An isoleucine on one of the target's helices sat at the heart of this site, offering a hydrophobic side chain among alanines, serines and a threonine. The target was a DUF4440 domain-containing protein from Sphingomonadaceae, and the binder was a nanobody (VHH).

Target sequence: MSQDFAAQALAMEDRRFRAMAASDIAELNAVLADDLHYTHANGMVEDRAEFIRKITSGERSYRKVTLVGRTVSPQPGFTAIFGQVDVEVMRTAGLLLNRLDYTAIYRDADPRLFAWSAVKVQA

Starting nanobody: QLQLVESGGGLVQAGGSLRLSCTASGSMGLAGWFRQGPGKEREFVASISRSGEYTYYVDSVKGRFTISRDNAKNTLYLQMNSLKSEDTAVYYCAARDARNPGGGWHWGKGTRVTVSS

Here is the predicted structure of the unmutated complex.
């Protein structure tokens, strides 16, 4: 019956992708859970504070976050999203263009992103 | 293209204060200050969110530097107190364009700060 938990998760993820591409700090604070566990494709794990800090310092500057496709999987108490996204990121080492397969978890009671894990798509 | 012009650099004695300004040709999103010392890579100093609500500082300047902004004037400030010789650098204003958020950082040409002993 919580018929819109899947829609809720999709909306929160869309907000997050936009906030990342805009470096919108107020929105990032609104869409990332306090206990966020964010695993990048290179295996680095960040909590909420570190993720935001790297954007505010310019160490990681998202230019584009483009959804390729995704599947929503509602579960008791949370929604999982399995998807593919293209990211364009400027870092100190230079511009990075990655296609990522990802899993994201959004809890029904607190729909901010709880967990993210991504791997680089191999050619 | 968002244009950024810094001012307020100069020579100052250690322990002294200096205020930098940066005027933008349009509205800034996330904005900040970076610096490049002699023979060093450019490093992050401070940044401030579009609303001014969130500020971030590199550890070496916390408690001494204060970033602020005046959105009505499209202007970013850096108040630098208790200056040390290690703060000697060219200081660059940088900002995201609020009207083109996918365009990355735009940079000023810099203003020199020299802290003498």
């Amino acid at each position: 019956m919580s018929q819109d938990f899947a829609a809720q998760a999709l909306a929160m993820e869309d907000r997050r992708f936009r906030a990342m591409a805009a470096s919108d700090i107020a929105e990032l604070n609104a869409v990332l859970a306090d206990d966020l566990h964010y695993t990048h494709a290179n295996g680095m794990v960040e909590d909420r504070a570190e993720f935001i800090r790297k954007i505010t310092s310019g160490e990681r500057s998202y230019r584009k976050v483009t959804l390729v496709g995704r599947t929503v999987s509602p579960q008791p108490g949370f929604t999982a999203i399995f998807g593919q996204v293209d990211v364009e990121v400027m870092r100190t080492a230079g511009l990075l263009l990655n296609r990522l397969d990802y899993t994201a978890i959004y809890r029904d009671a607190d729909p901010r992103l709880f967990a993210w894990s991504a791997v680089k798509v191999q050619a | 293209q968002l244009q950024l012009v810094e001012s307020g650099g100069g020579l100052v004695q250690a322990g002294g204060s200096l205020r930098l300004s940066c005027t933008a040709s349009g509205s800034m999103g996330l904005a900040g200050w970076f610096r490049q010392g002699p023979g060093k890579e450019r490093e992050f100093v401070a940044s401030i969110s579009r609303s001014g609500e969130y500020t971030y500082y590199v550890d070496s300047v916390k408690g001494r530097f204060t970033i602020s902004r005046d959105n009505a004037k499209n202007t970013l400030y850096l108040q630098m107190n208790s200056l040390k010789s290690e703060d000697t650098a060219v200081y660059y204003c940088a900002a995201r364009d609020a009207r083109n958020p996918g365009g990355g950082w735009h940079w000023g040409k810099g203003t020199r700060v020299t802290v003498s002993s």

Nothing here was measured: the structures were predicted, and each effect came from comparing the computed interfaces. Numbering runs sequentially along each chain and follows no antibody scheme.

In the starting model, that isoleucine, I25, was surrounded by binder residues L30, S49, Y54 and Y56. Binder F34 and F44 lay against target S57, and binder S47 hydrogen-bonded to the backbone of target T56. Binder R96 bonded to target S23 and the backbone of A21 and Y62, while binder P101 rested on target A22. Binder W105 covered target G58 and bonded to S61. Each trial made one substitution in the incumbent, meaning the best design so far.

The first trial was Y54Q, at a tyrosine that lay across target I25, A26 and N29. The substitution was expected to hurt. The variant could not be placed on the target with confidence, so its contacts were unknown. A flexible, polar glutamine was probably a poor replacement for a broad ring on this largely hydrophobic stretch of helix.

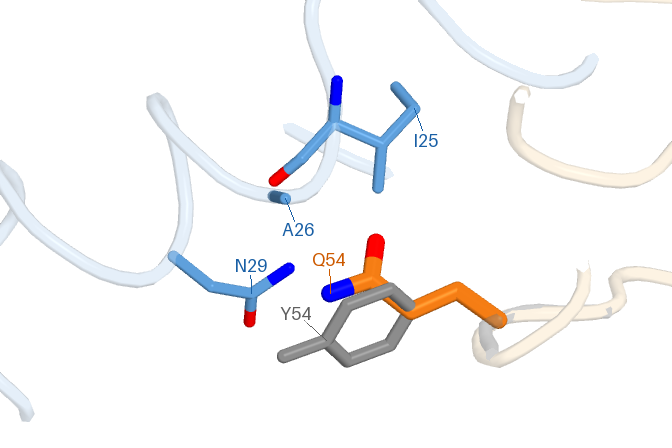
Y54Q laid onto the earlier pose, with the old side chain in gray, the new one in orange and target I25, A26 and N29 in blue. The close-ups each come from a single predicted structure, whose polar contacts are dashed; only those that persist from model to model count as bonds in the text.

E53S replaced a glutamate that had no consistent contact with the target. This was computed to be unfavorable, and no reliable binding pose emerged. The contacts did not explain why removing this charge mattered.

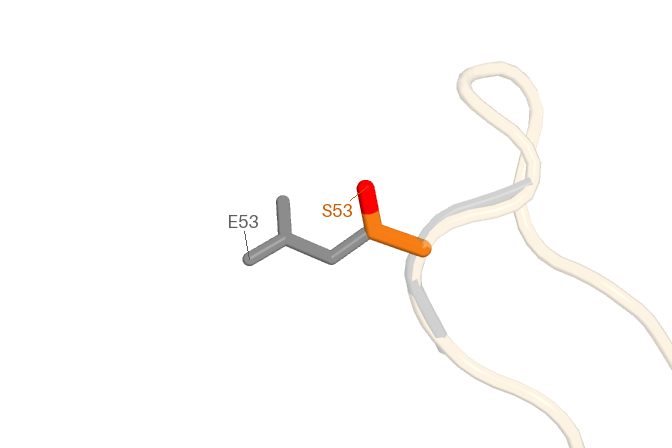
E53S laid onto the earlier pose, with no target residue near enough to draw.

G29R put an arginine in place of a glycine that also lacked a steady partner on the target. It was expected to reduce affinity, and the starting design remained the incumbent. The modelled complex was uncertain. One possibility was that the loop needed glycine's small size or backbone freedom to position the neighboring binder residue, L30.

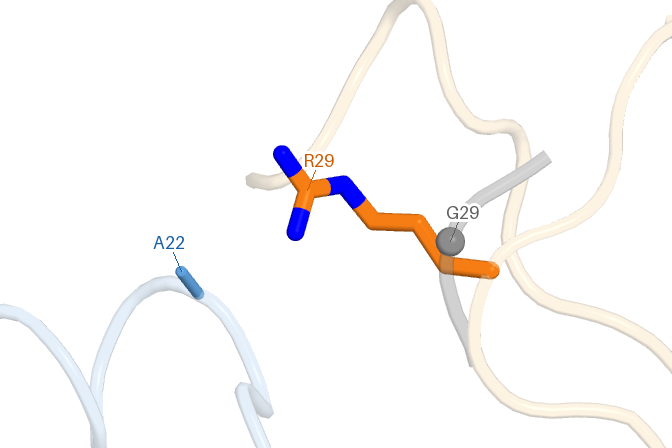
G29R shown with target A22.

P101V changed the proline resting on target A22. The substitution was expected to help, and it was carried forward. Valine touched both A21 and A22 of the target. Elsewhere, binder L30 picked up target I55, while binder Y56 lost target I52. A compact hydrophobic side chain plausibly suited the alanine methyl groups, but with other contacts also moving, the gain could not be pinned on reaching A21.

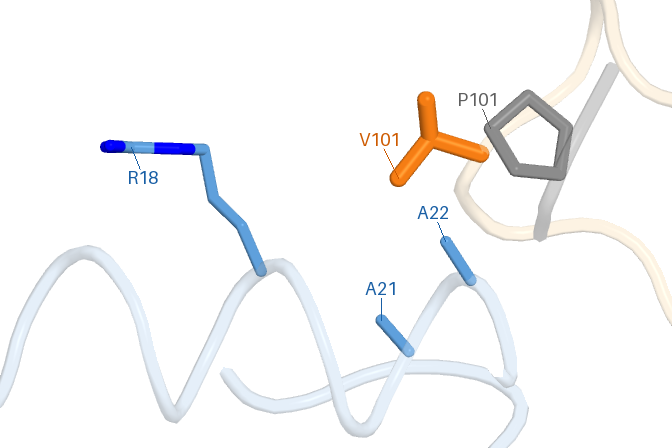
P101V shown with target R18, A21 and A22.

Y56F removed the hydroxyl from a tyrosine that sat against target I25 and T56. This was computed to be strongly favorable, and F56 joined V101 in the incumbent. Phenylalanine touched the same residues, so no new partner accounted for the gain. The likely explanation was that the ring did the useful packing, while the hydroxyl paid a price for being partly shielded from water without a hydrogen bond to the target.

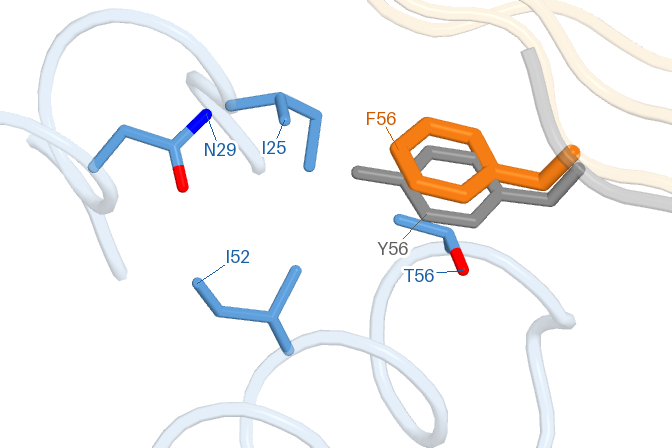
Y56F shown with target I25, N29, I52 and T56.

G103Y placed a tyrosine at a glycine that only grazed target R63. A large reduction in affinity was expected. The tyrosine found no lasting contact, and the binder shifted on the target. This suggested that the loop could not take a large side chain, or give up glycine's backbone geometry, while holding its position.

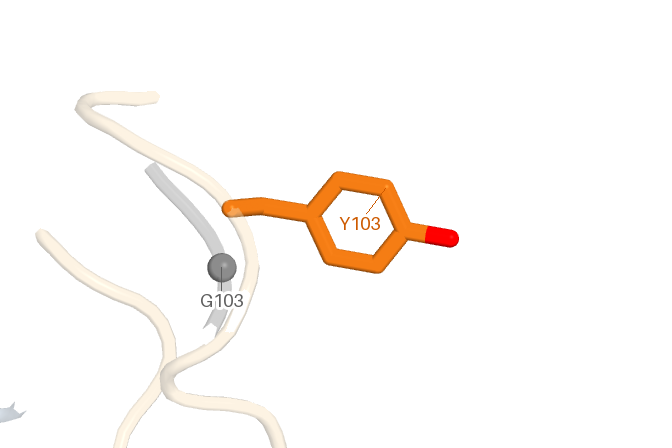
G103Y in close-up, with no target residue near enough to draw.

F56K exchanged the ring on target I25 and T56 for a lysine. The change was expected to hurt badly, and the prediction did not settle on a trustworthy pose. Lysine presumably sacrificed the flat packing surface while bringing a charge, which is costly to strip of water, up to an isoleucine.

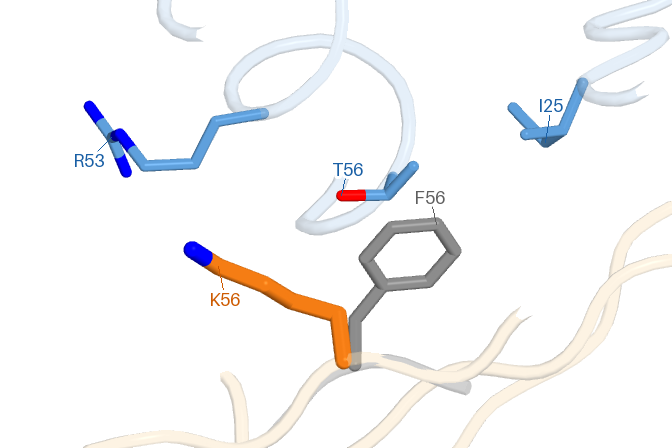
F56K laid onto the earlier pose, with target I25, R53 and T56.

V101M lengthened a side chain whose steady contact in this comparison was target A22. It was computed to be highly unfavorable. Methionine still touched A22 and gained nothing else, so the contacts gave no clear cause. Hydrophobicity alone was apparently insufficient, and a long, flexible chain may have fitted poorly against such a small partner.

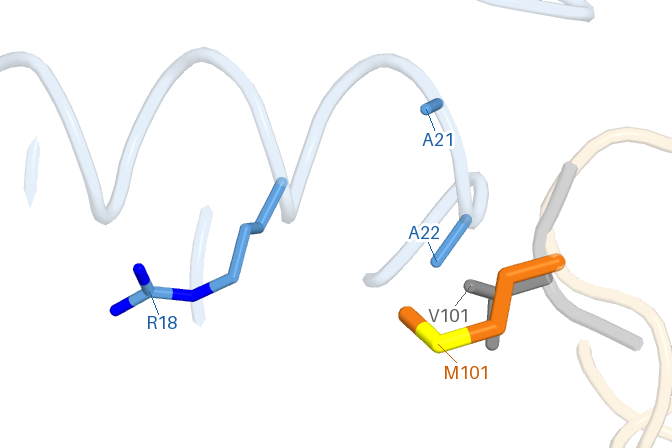
V101M shown with target R18, A21 and A22.

Y54L substituted leucine for the tyrosine spanning target I25, A26 and N29. This was expected to reduce affinity. Leucine kept I25 and A26 but no longer reached N29, and binder S49 lost its contact with target I25. The smaller side chain seemed to match the hydrophobic part of the helix while covering too little of it.

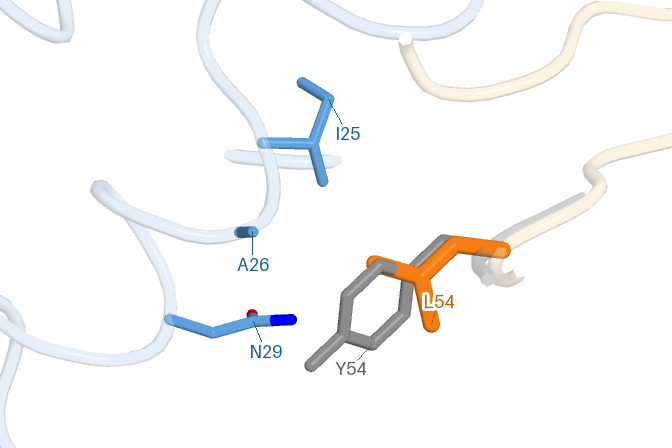
Y54L shown with target I25, A26 and N29.

F56S put a small polar residue where phenylalanine met target I25 and T56. The result was computed to be very unfavorable. Serine lost I25 and only brushed T56, and binder L30 came away from target I55. Removing the ring probably left a gap that loosened the neighboring packing as well.

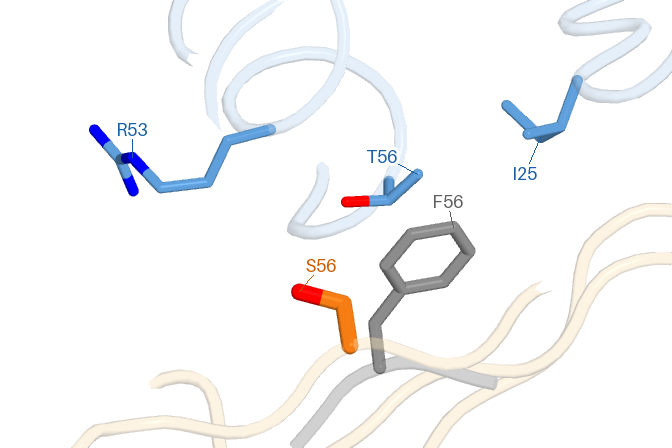
F56S shown with target I25, R53 and T56.

R99S replaced an arginine that made no steady contact with the target. It was expected to enhance affinity, so the incumbent now carried F56, S99 and V101. Serine made no steady contact either, leaving the gain unexplained by the interface. An indirect effect on loop shape or charge was possible.

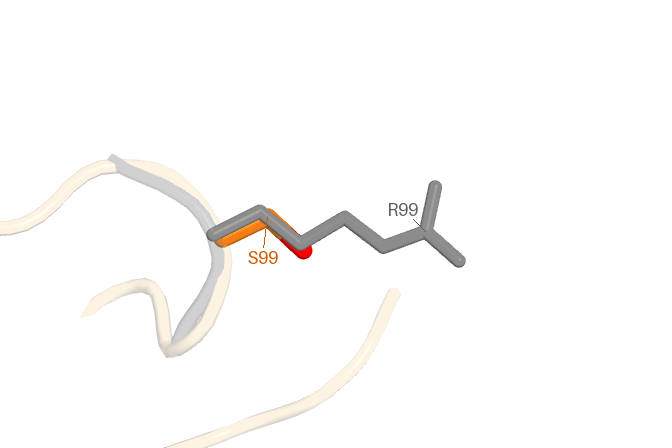
R99S in close-up, with no target residue near enough to draw.

L30F enlarged a leucine nestled among target S23, I25 and I55. The substitution was expected to hurt considerably. No dependable pose was obtained, so any reason was an inference from the incumbent. Leucine appeared to fit a confined space there, which a wider, rigid ring may have overfilled.

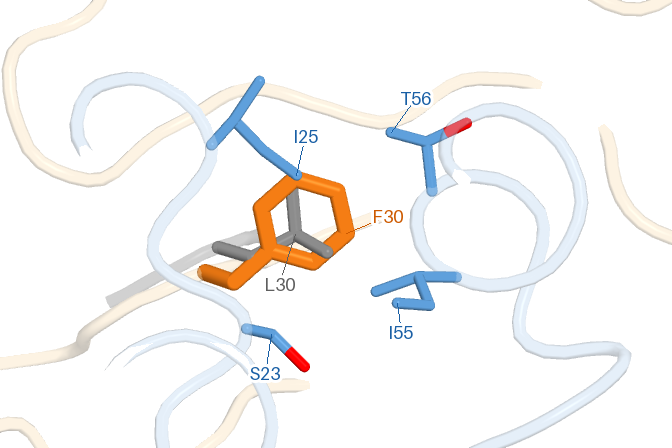
L30F shown with target S23, I25, I55 and T56.

V101P restored the original proline where valine, in this incumbent, touched target A21 and A22. It was computed to be roughly neutral, and valine stayed. Proline touched only A22, so the A21 contact appeared dispensable here. Valine's earlier advantage had come before Y56F and R99S, suggesting that the choice between these compact residues depended on the rest of the binder.

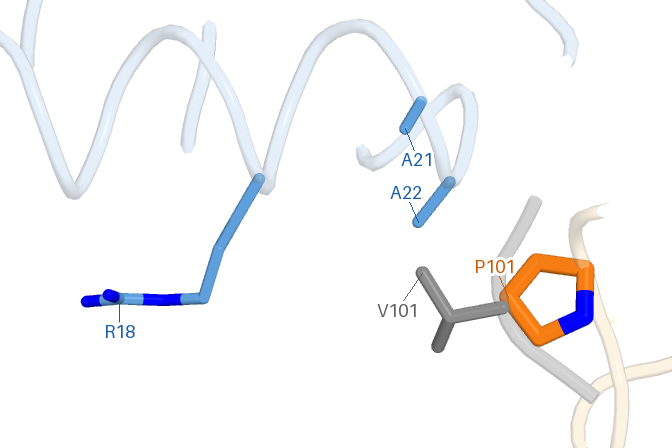
V101P shown with target R18, A21 and A22.

G102L added a side chain to a glycine that lightly touched target A21 and R63. This was expected to reduce affinity sharply. Leucine made only glancing contact with target R63 and K64. It probably cost the loop some backbone freedom while leaving a hydrophobic group beside charged residues, with little packing in return.

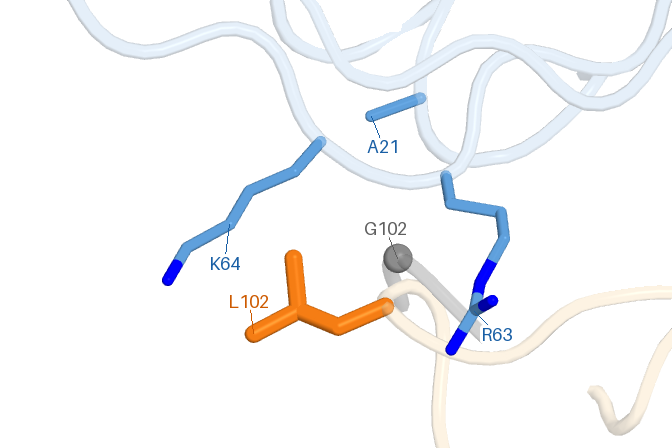
G102L shown with target A21, R63 and K64.

R96K changed the arginine that hydrogen-bonded to target S23, S61 and the backbone of A21 and Y62, and that also leaned on S23. Affinity was expected to stay about the same, and the incumbent kept arginine. Lysine reproduced all of those contacts. The site seemed to need a long, positively charged donor among its oxygen atoms, a role either residue could fill.

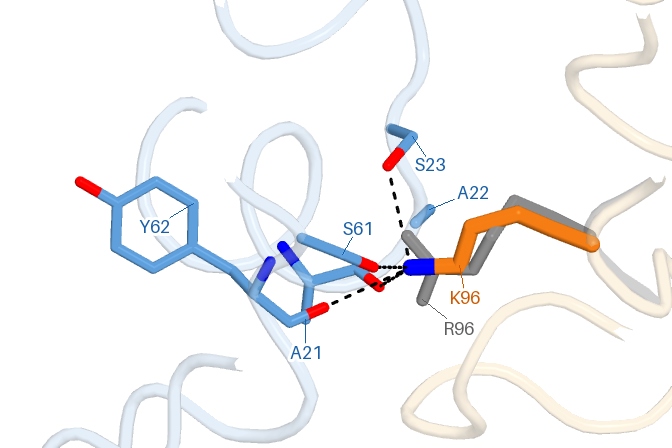
R96K shown with target A21, A22, S23, S61 and Y62.

F56W installed a larger aromatic in place of the phenylalanine on target I25 and T56. It was computed to be strongly unfavorable. Tryptophan retained both contacts, but binder W105 lost its hydrogen bond to target S61. The extra bulk may have altered how the binder sat, with consequences elsewhere in the interface. Taken with the tyrosine, lysine and serine variants, this pointed to a preference for a wholly nonpolar ring of modest size.

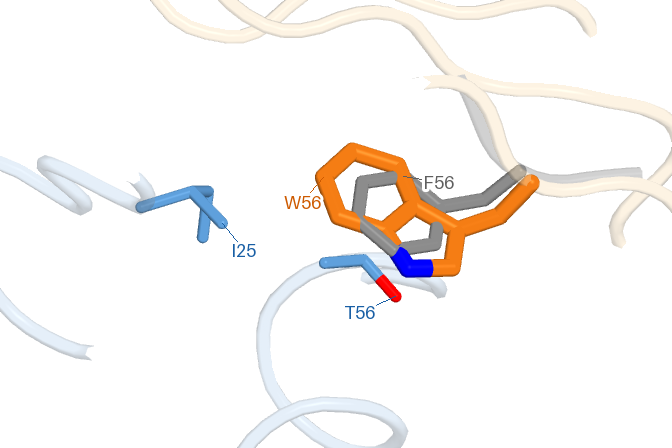
F56W shown with target I25 and T56.

Y54V shortened the tyrosine that covered target I25, A26 and N29 and, in this incumbent, also hydrogen-bonded to N29. The change was expected to hurt a great deal, and the variant had no convincing placement on the target. A short, branched valine could presumably neither span that stretch of helix nor supply the hydrogen bond.

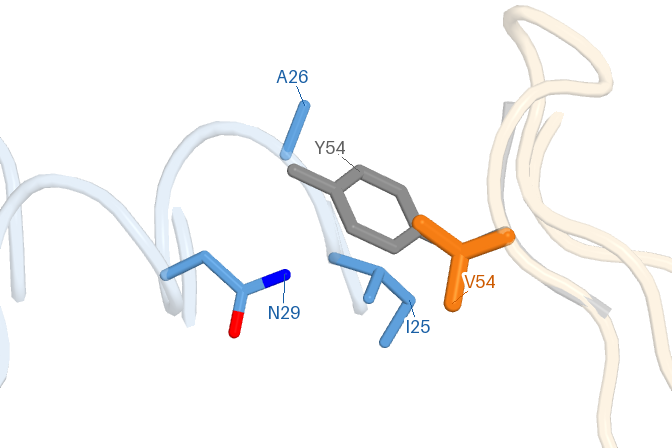
Y54V laid onto the earlier pose, with target I25, A26 and N29.

G103P put proline at the glycine that skimmed target R63. A steep reduction in affinity was expected. The pose was too uncertain to read contacts from. Since tyrosine and proline both fared poorly here, the loop likely relied on glycine's lack of a side chain or on backbone angles that other residues adopt with difficulty.

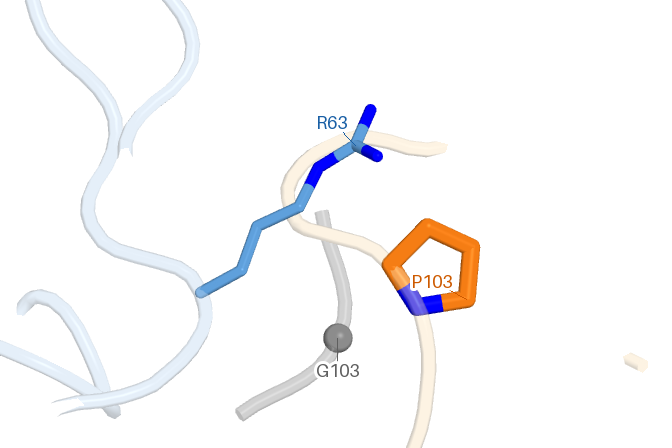
G103P laid onto the earlier pose, with target R63.

The best design overall was Y56F+R99S+P101V. Together these substitutions were expected to enhance affinity greatly over the start, and the interface was predicted with confidence.

Final nanobody: QLQLVESGGGLVQAGGSLRLSCTASGSMGLAGWFRQGPGKEREFVASISRSGEYTFYVDSVKGRFTISRDNAKNTLYLQMNSLKSEDTAVYYCAARDASNVGGGWHWGKGTRVTVSS

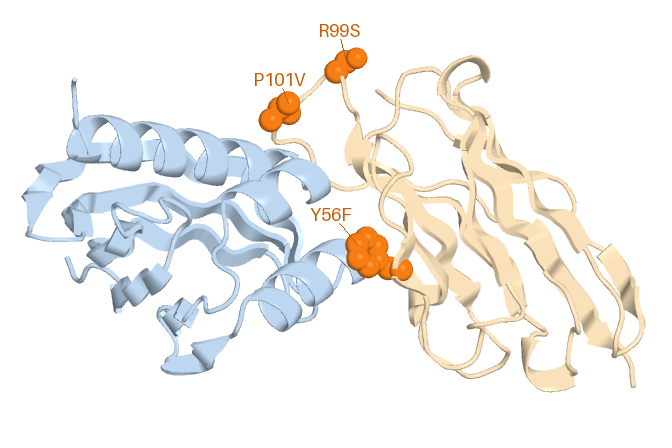
The whole final complex, with the target in pale blue, the binder in pale orange and the side chains of binder F56, S99 and V101 as orange spheres.

What the predictions favored above all was closely fitted hydrophobic packing around target I25. On the binder, that meant leucine rather than phenylalanine at 30, a tyrosine at 54 reaching along the helix to target N29, and phenylalanine at 56 against target I25 and T56. Position 56 was particular about both size and polarity, since a hydroxyl on the ring, a charge, a small polar residue and a larger ring all ranked far below phenylalanine.

Beside that cluster, the models favored arginine or lysine at binder position 96, bonding to target S23, S61 and the backbone of A21 and Y62. They also favored a compact residue at binder position 101 over target A22, where valine and proline ended up comparable. Binder F34, F44, S47, S49 and W105 made the same contacts in the starting and final designs but were never varied, so their preferences remained untested.

The changes to avoid, by these predictions, were shrinking binder Y54, putting a long methionine at 101, and placing bulky or rigid residues at the binder glycines 29, 102 and 103. Binder positions without steady target contacts mattered too: glutamate was preferred to serine at 53, and serine to arginine at 99, for reasons the contacts did not reveal.